Reading the interface between a nanobody and a bacterial AlpA family regulator

The target is an AlpA family transcriptional regulator from Bacteria: MQEVQVSTQAQFKHFTHNDRVIKLRDVIELTGLKKTSIYNLIKKNEFPKQITLARNSVGWVQSEVLQWVNDLMINRDLLH
The starting binder is a nanobody, numbered sequentially along its chain: QVQLVESGGRLVQTGGSLRLSCAASGDTSSIINMGWFRQAPGKEREFVAAILWNSEITYYADSVAGRFTISRDNAKNTVALQMNSLKPEDTAIYYCAAVSIDDDDTITNYWGQGTQVTVSS

Predicted complex (target, then binder):
């Protein structure tokens, strides 16, 4: 079990020690999202932006993906 | 469609412990995370803790970190909140929450009915 501390304040992130660049497989495992759902969200510009790795590969900052998932619960609560 | 039912709220003394439970039913395969919010009298509802359904990574509000533990029982589709070192400030109605995504990529938030936790001096 891994614990990640996440603030509801949108202005900062506190994941530097746990932060990693992760690939699509890892995003699926962390979030439980289907591959097709992730691609659809990317098309709509509604998913954390990718970063370019060496040799034309891409990935994501793990803390940004985790914050995105948590925001679905926290920020949508405010819109209830 | 997902239904959430909380249980375990009661009166406890300062310094005590309490375990809340939330049972999920319905289309539980669509859940991507579950968590707990609370609302004290005269205050806005606030985030307490969440757990990602698939990876079981946990998140906590600063006010409860180190005292509360969220966990999942996959066999029962149940999420629990273990609350230790309770303070009068923890007095609130505690709500279970879930986020789901369906086959059309529609994201929906679900809430339980709430369970009252009262921490006396």
């Amino acid at each position: 079990m891994q614990e990640v501390q996440v603030s509801t304040q949108a202005q900062f992130k506190h994941f530097t020690h746990n932060d990693r660049v992760i690939k699509l497989r890892d995003v699926i495992e962390l979030t439980g999202l289907k591959k097709t759902s992730i691609y659809n969200l990317i098309k709509k510009n509604e998913f954390p932006k990718q970063i370019t790795l060496a040799r034309n590969s891409v990935g994501w900052v793990q803390s940004e993906v985790l914050q995105w998932v948590n925001d679905l619960m926290i920020n949508r609560d405010l819109l209830h | 469609q997902v239904q959430l039912v909380e249980s375990g709220g009661r009166l406890v003394q300062t310094g005590g412990s309490l375990r809340l439970s939330c049972a999920a039913s319905g289309d539980t395969s669509s859940i991507i995370n579950m968590g707990w919010f609370r609302q004290a009298p005269g205050k806005e509802r606030e985030f307490v803790a969440a757990i990602l359904w698939n990876s079981e990574i946990t998140y906590y509000a600063d006010s409860v970190a180190g005292r509360f533990t969220i966990s999942r029982d996959n066999a029962k589709n149940t999420v629990a909140l273990q609350m230790n070192s309770l303070k009068p400030e923890d007095t609130a109605i505690y709500y279970c929450a879930a986020v789901s995504i369906d086959d059309d990529d529609t994201i929906t938030n679900y809430w339980g009915q709430g369970t009252q936790v009262t921490v006396s001096s």

Every structure and every ranking below is computed; no laboratory affinity measurement supports them.

What happens when CDR2 and CDR3 of the starting binder, the first baseline, each take a larger side chain: serine 55 to arginine and isoleucine 107 to phenylalanine? Result: the mutant ranks far worse in the predictions, and the baseline stays. Ser55 hydrogen-bonds to the backbone of target Leu30 and rests on that residue; Arg55 keeps the Leu30 contact and adds a salt bridge to target Glu29. Ile107 touches target Leu72, while Phe107 spreads over target Leu41, Trp68, Leu72 and Arg76. Yet the binder shifts, and Asn109 loses its hydrogen bond to the Leu72 backbone. Perhaps the bulkier Phe107 forces that shift, though the pair was not separated.

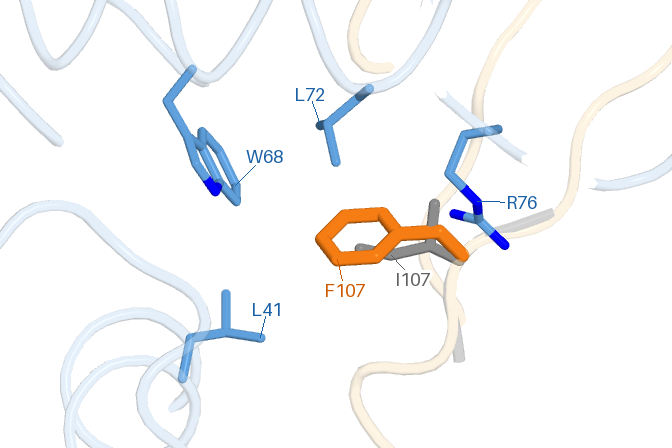
Close-up of isoleucine 107 to phenylalanine, old side chain gray and new one orange, with target residues Leu41, Trp68, Leu72 and Arg76 in blue. Only one of the repeated predictions is pictured each time, with dashes for its possible hydrogen bonds; the discussion ignores those that don't recur across predictions.

Suppose the baseline instead takes methionine 34 to isoleucine in CDR1, with asparagine 54 to arginine and serine 55 to alanine in CDR2. Does it gain or lose? Result: this mutant is predicted to bind more tightly, so all three substitutions enter the baseline. Position 34 only grazes target Met73 before and after. Asn54 gives up a hydrogen bond to the backbone of target Glu29, but Arg54 lies against both Glu29 and target Gly32. Ala55 loses the hydrogen bond to Leu30 and keeps the contact. A plausible reason is that a small nonpolar residue suits the greasy side chain of Leu30, but the three changes arrive together.

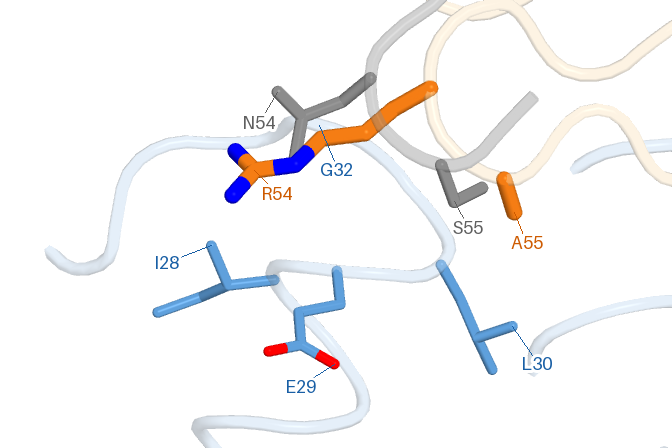
Close-up of asparagine 54 to arginine and serine 55 to alanine, with target residues Ile28, Glu29, Leu30 and Gly32.

Can the new baseline accept two modest changes, isoleucine 34 to valine in CDR1 and alanine 98 to threonine in CDR3? Result: the mutant ranks worse by computation, and neither is kept. Ile34 lightly touches target Met73; Val34 has no lasting target contact. Ala98 grazes target Leu78, and Thr98 grazes Met73 instead. The pose moves, costing Asn33 its hydrogen bond to the backbone of target Val69 and Phe37 its contact with target Leu79. Valine is shorter than isoleucine, which may leave Met73 less well covered.

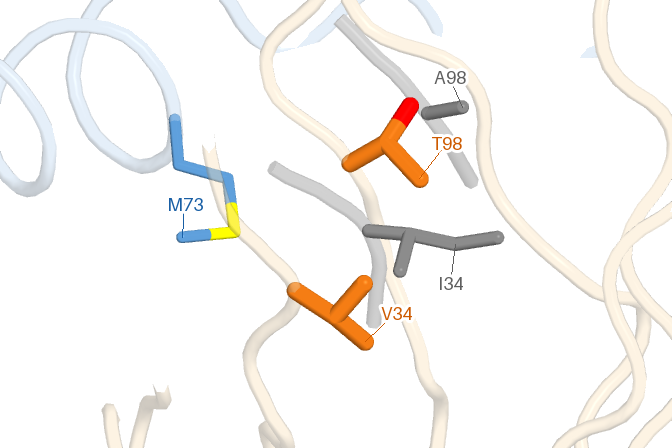
Close-up of alanine 98 to threonine and isoleucine 34 to valine, with target residue Met73.

What if four positions change at once: isoleucine 57 to tyrosine and threonine 58 to arginine in CDR2, alanine 97 to histidine and valine 99 to tryptophan in CDR3? Result: far worse in the predicted ranking, so the baseline is unchanged. Before, Val99 nestles against target Leu72, Met73 and Leu78, Ile57 and Ala97 make only light contacts, and Thr58 makes none that lasts. Afterward the model cannot place the mutant reliably, so its new contacts cannot be read. Tryptophan is much larger than valine and may not fit among those three side chains, but any of the four could be responsible.

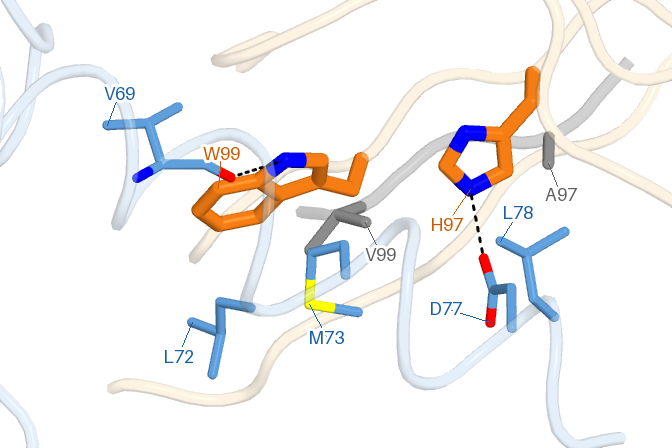
Close-up of valine 99 to tryptophan and alanine 97 to histidine, with target residues Val69, Leu72, Met73, Asp77 and Leu78.

How does the baseline respond to arginine 54 to tryptophan and alanine 55 to methionine in CDR2, together with aspartate 105 to serine in CDR3? Result: the mutant is predicted to bind far more weakly, and nothing carries over. Arg54 had rested on target Glu29 and Gly32, and Ala55 on target Leu30. Asp105 had hydrogen-bonded to target Ser37 and Asn40. The mutant's position on the target is too uncertain to show what replaces these contacts. Serine is shorter than aspartate and uncharged, so it may serve that polar patch less well; the two CDR2 changes remain equally open suspects.

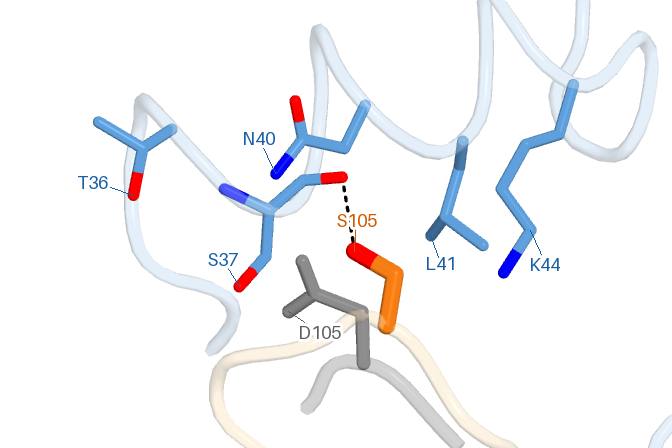
Close-up of aspartate 105 to serine, with target residues Thr36, Ser37, Asn40, Leu41 and Lys44.

Would CDR1 do better with asparagine 33 to isoleucine and isoleucine 34 to methionine, while CDR2 takes arginine 54 to asparagine? Result: it ranks far worse in the modelled comparison, and the baseline holds. Asn33 had hydrogen-bonded to the backbone of target Val69 and touched both Val69 and target Met73; Arg54 had covered target Glu29 and Gly32. No trustworthy placement emerges for the mutant. Met34 and Asn54 are both found in the starting binder, so neither is foreign to this site, and the contacts do not explain so large a drop.

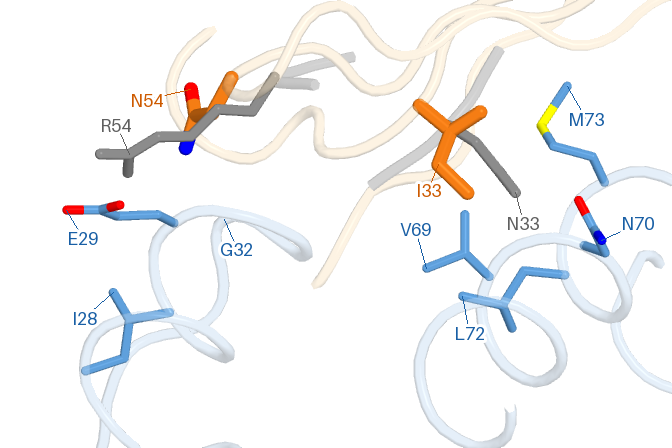
Close-up of asparagine 33 to isoleucine and arginine 54 to asparagine, with target residues Ile28, Glu29, Gly32, Val69, Asn70, Leu72 and Met73.

Now consider glycine 35 to phenylalanine in CDR1, with isoleucine 101 to glutamate and asparagine 109 to tyrosine in CDR3. What should the baseline expect? Result: a far worse predicted rank, with all three left behind. Gly35 sits lightly by target Met73. Ile101 lies against target Leu33, and Asn109 hydrogen-bonds to the backbone of target Asp77 while touching target Leu78. The modelled mutant has no dependable pose to compare. Glutamate puts a negative charge where a nonpolar side chain met a leucine, a likely penalty, though not one isolated here.

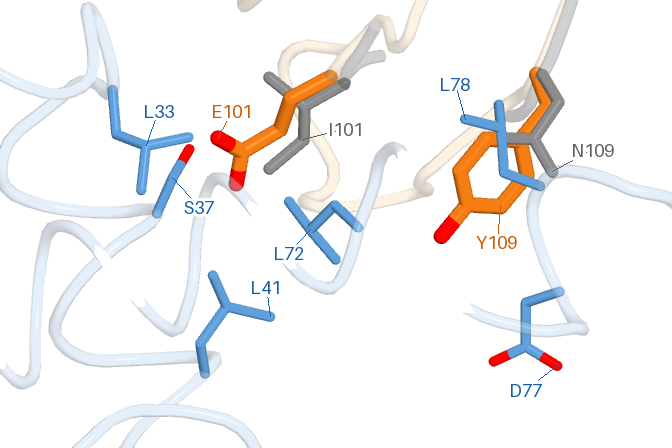
Close-up of asparagine 109 to tyrosine and isoleucine 101 to glutamate, the mutant laid onto the earlier pose, with target residues Leu33, Ser37, Leu41, Leu72, Asp77 and Leu78.

Does it matter if asparagine 33 becomes alanine in CDR1 and asparagine 109 becomes histidine in CDR3? Result: yes; the mutant ranks better in the predictions, and both substitutions join the baseline. Ala33 keeps the contact with target Met73 but loses the hydrogen bond and contact at target Val69. His109 hydrogen-bonds to the backbone of target Leu72 rather than Asp77. Elsewhere, Tyr59 in CDR2 gains a hydrogen bond to the backbone of target Leu66 and a contact with that residue, while framework Phe37 and Phe47 lose contacts with Leu78 and Met73. The gains at Tyr59 may outweigh the losses; which substitution brings them is unknown.

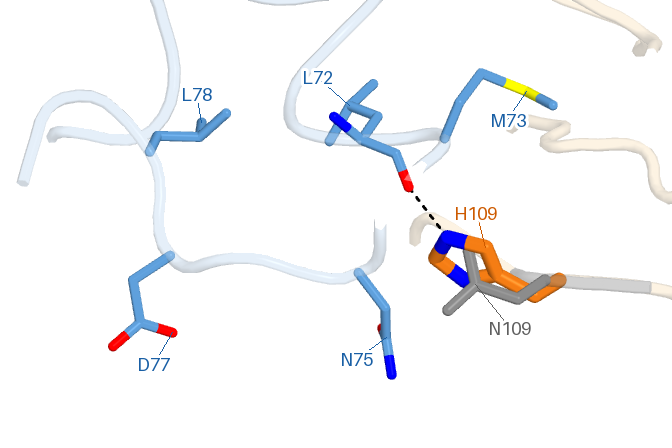
Close-up of asparagine 109 to histidine, with target residues Leu72, Met73, Asn75, Asp77 and Leu78.

Three CDR2 positions change next: leucine 52 to isoleucine, isoleucine 57 to leucine and threonine 58 to leucine. Are such nonpolar side chains interchangeable here? Result: the mutant is predicted to bind far more weakly, and the baseline remains. Leu52 spans target Leu30 and Val69, but Ile52 keeps only Val69. Leu57 trades target Val4 for Leu66. Thr58 loses its hydrogen bond to target Glu3, and the backbone of Leu58 bonds to target His14 instead. Tyr59 also leaves Leu66. Isoleucine is shorter and branched, so it may reach Leu30 less well than leucine does.

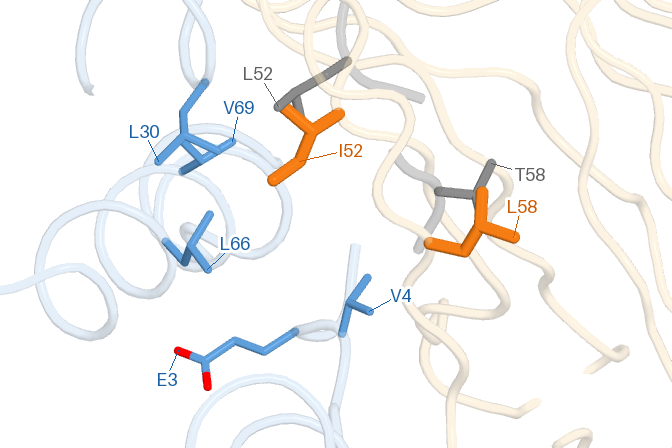
Close-up of leucine 52 to isoleucine and threonine 58 to leucine, with target residues Glu3, Val4, Leu30, Leu66 and Val69.

What follows from arginine 54 to lysine, alanine 55 to isoleucine, threonine 58 to arginine and tyrosine 59 to glycine, all in CDR2? Result: the predicted rank falls far below the baseline, which stays as it is. Lys54 still meets target Gly32, and Ile55 still covers target Leu30. Arg58 gives up target Glu3 and merely skims target Phe12. Tyr59 had touched target Val6, Leu66 and Asn70 and hydrogen-bonded to the Leu66 backbone; Gly59 keeps none of this, and the pose shifts. Glycine has no side chain to replace the aromatic ring, a probable part of the loss.

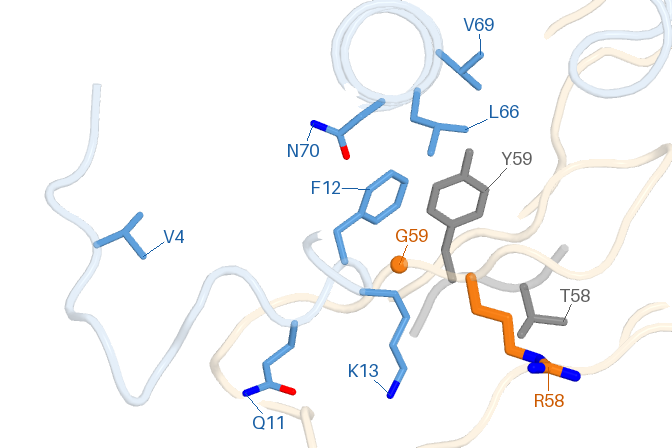
Close-up of tyrosine 59 to glycine and threonine 58 to arginine, with target residues Val4, Gln11, Phe12, Lys13, Leu66, Val69 and Asn70.

Can the baseline absorb isoleucine 34 to arginine in CDR1, leucine 52 to isoleucine in CDR2, and alanine 97 to glutamine with isoleucine 101 to threonine in CDR3? Result: far worse by prediction, and none is adopted. Arg34 still only grazes target Met73. Ile52 leaves target Leu30 and Val69 for Thr31, and Thr101 has just a faint contact with target Leu33. Gln97 does gain a hydrogen bond to the Met73 backbone, but the pose moves, and Ala33 and Ala55 lose their contacts with Met73 and Leu30. A positive charge beside nonpolar Met73 is one likely cost among several.

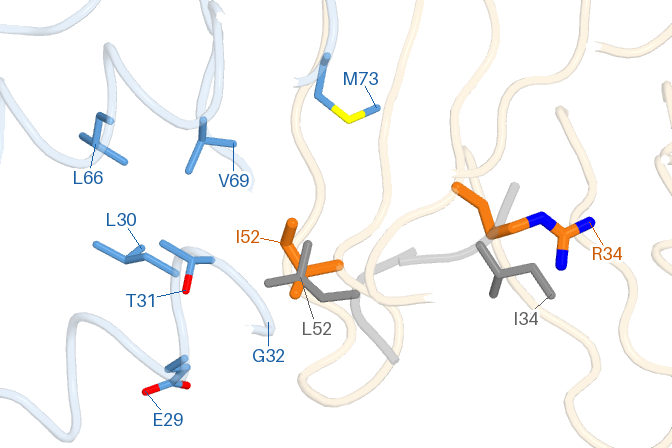
Close-up of leucine 52 to isoleucine and isoleucine 34 to arginine, with target residues Glu29, Leu30, Thr31, Gly32, Leu66, Val69 and Met73.

Consider alanine 33 to glutamine in CDR1, alanine 55 to proline and glutamate 56 to glycine in CDR2, and histidine 109 to alanine in CDR3. Is the baseline improved? Result: no; the mutant ranks far worse in the computed order. Gln33 keeps target Met73 and adds a hydrogen bond to the backbone of Val69. Pro55 still rests on target Leu30, and position 56 has no lasting contact either way. Ala109 swaps the hydrogen bond at Leu72 for a contact with target Leu78, while Tyr59 loses its hold on Leu66 as the pose shifts. These mixed contacts do not single out a cause.

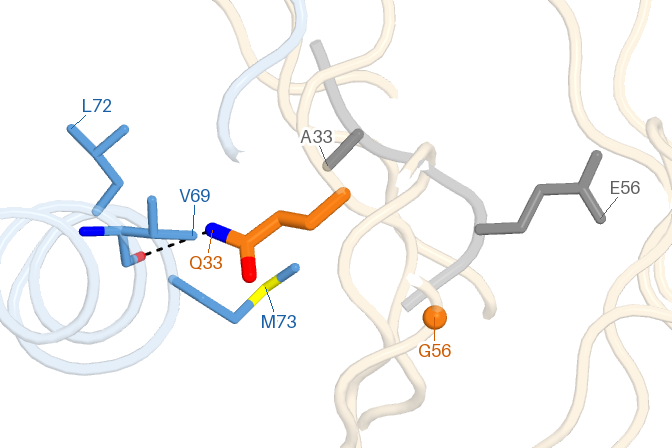
Close-up of alanine 33 to glutamine and glutamate 56 to glycine, with target residues Val69, Leu72 and Met73.

How do two CDR1 changes fare, isoleucine 31 to aspartate and glycine 35 to valine? Result: this mutant is predicted to bind far more weakly, so the baseline keeps Ile31 and Gly35. Ile31 skims target Thr31, whereas Asp31 skims target Lys34, an opposite charge that brings no visible rescue. Val35 lightly touches target Met73 and Leu78. The pose shifts: Ile32 loses target Val69, Phe37 trades Met73 for Leu78, and Tyr59 loses its hydrogen bond to Leu66. Valine adds bulk where glycine has none, which may push the binder out of place.

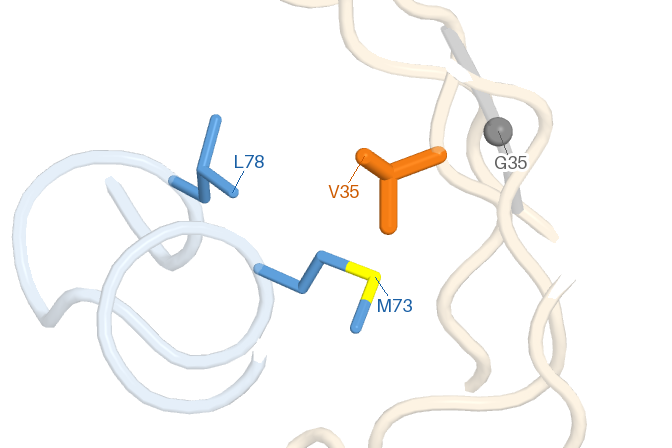
Close-up of glycine 35 to valine, the old binder laid onto the new pose, with target residues Met73 and Leu78.

What does the baseline make of alanine 33 to isoleucine in CDR1, with leucine 52 to tryptophan and arginine 54 to asparagine in CDR2? Result: the mutant ranks about level in the predictions, and the baseline is retained. Ile33 touches target Val69 as well as Met73. Trp52 keeps target Leu30 and Val69, adds Leu66 and Asn70, and hydrogen-bonds to Asn70. Asn54 hydrogen-bonds to the backbone of target Glu29 and meets Gly32. Against this, Tyr59 loses both its contact and its hydrogen bond at Leu66. Gains and losses may simply offset each other.

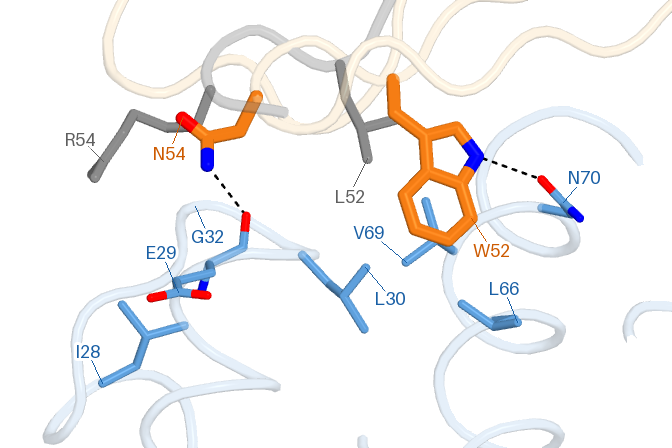
Close-up of leucine 52 to tryptophan and arginine 54 to asparagine, with target residues Ile28, Glu29, Leu30, Gly32, Leu66, Val69 and Asn70.

Would another aromatic residue serve at position 52 if its neighbor shrinks: leucine 52 to phenylalanine with tyrosine 59 to serine, both in CDR2? Result: the predicted rank is far worse, and the baseline stands. Phe52 keeps target Val69 and gains Leu66 but loses Leu30. Ser59 hydrogen-bonds to target Asn70, yet the contacts with Val6 and Leu66 disappear. The pose shifts, and the backbone of Asp105 loses its hydrogen bond to target Lys44. Small, polar serine probably cannot replace the broad surface of tyrosine, though Phe52 may share the blame.

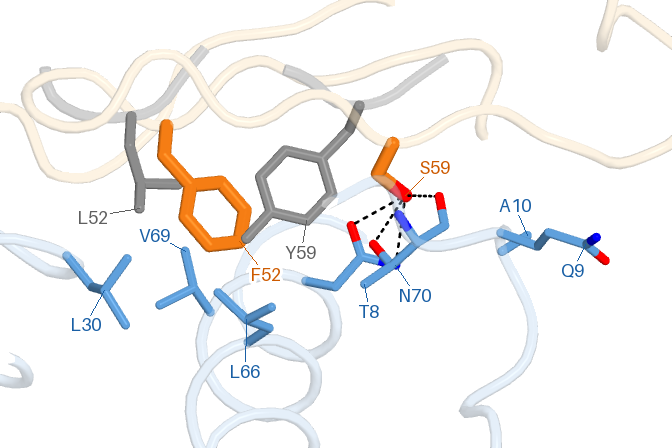
Close-up of tyrosine 59 to serine and leucine 52 to phenylalanine, with target residues Thr8, Gln9, Ala10, Leu30, Leu66, Val69 and Asn70.

And if leucine 52 becomes methionine and glutamate 56 glycine in CDR2, while serine 100 becomes glycine and threonine 106 valine in CDR3? Result: the mutant is predicted to bind more tightly, and all four substitutions enter the baseline. Met52 holds target Leu30 and Val69 and adds Leu66. Positions 56 and 100 have no lasting target contact before or after, and Val106 only brushes target Lys44. Arg54 gains Gly32, Tyr59 gains Val69, and Ile101 gains Leu41. Methionine's long, nonpolar side chain may suit this surface, but its share of the gain is not isolated.

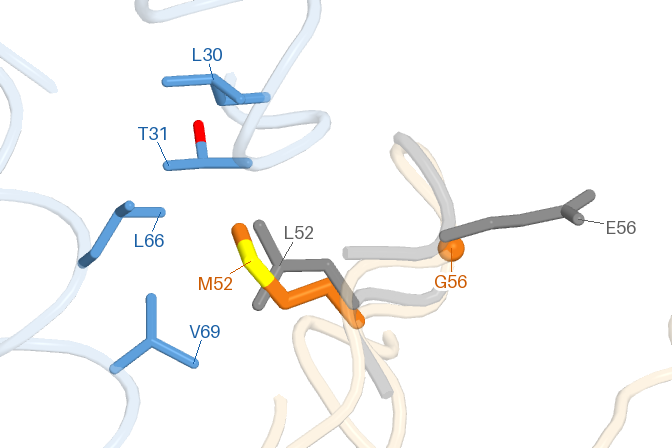
Close-up of leucine 52 to methionine and glutamate 56 to glycine, with target residues Leu30, Thr31, Leu66 and Val69.

That mutant is the best design overall, and it ranks far better than the starting binder in the predictions. Its sequence is: QVQLVESGGRLVQTGGSLRLSCAASGDTSSIIAIGWFRQAPGKEREFVAAIMWRAGITYYADSVAGRFTISRDNAKNTVALQMNSLKPEDTAIYYCAAVGIDDDDVITHYWGQGTQVTVSS

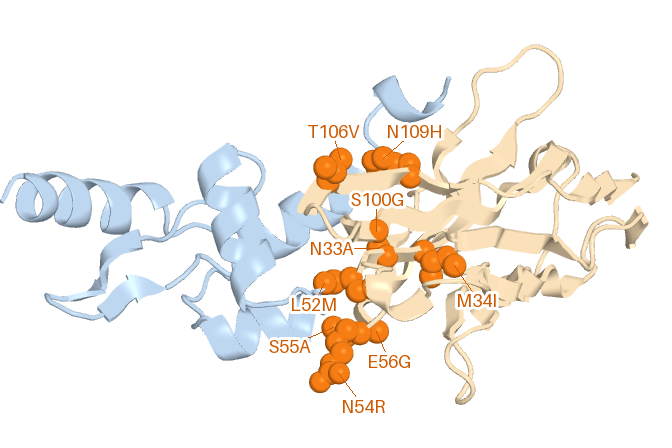
The whole final complex, target pale blue and binder pale orange, with the side chains that differ from the start as orange spheres.

What, then, does this target want from a binder? The predictions favor a mostly nonpolar surface with a few well-placed polar contacts. In CDR2, position 52 should carry a long nonpolar side chain that spans target Leu30, Leu66 and Val69: methionine sits in the best design, tryptophan roughly holds level, and isoleucine and phenylalanine appear only in mutants that fall far behind. Position 55 favors small alanine against Leu30. Position 59 favors tyrosine, since both mutants that replace it, with glycine or serine, rank far worse. Arginine at 54 is acceptable but not clearly essential.

In CDR1, the predictions favor alanine at 33, isoleucine at 34 facing Met73, and glycine at 35, where added bulk accompanies large losses. In CDR3, they favor keeping valine at 99 and isoleucine at 101 and 107 for the nonpolar patch around target Leu33, Leu41, Leu72 and Met73, and aspartate at 105 for Ser37 and Asn40. What to avoid is charge against the nonpolar patch, oversized side chains in tight places, and the loss of Tyr59. Because every mutant combines substitutions, these are leanings to test one at a time, not settled rules.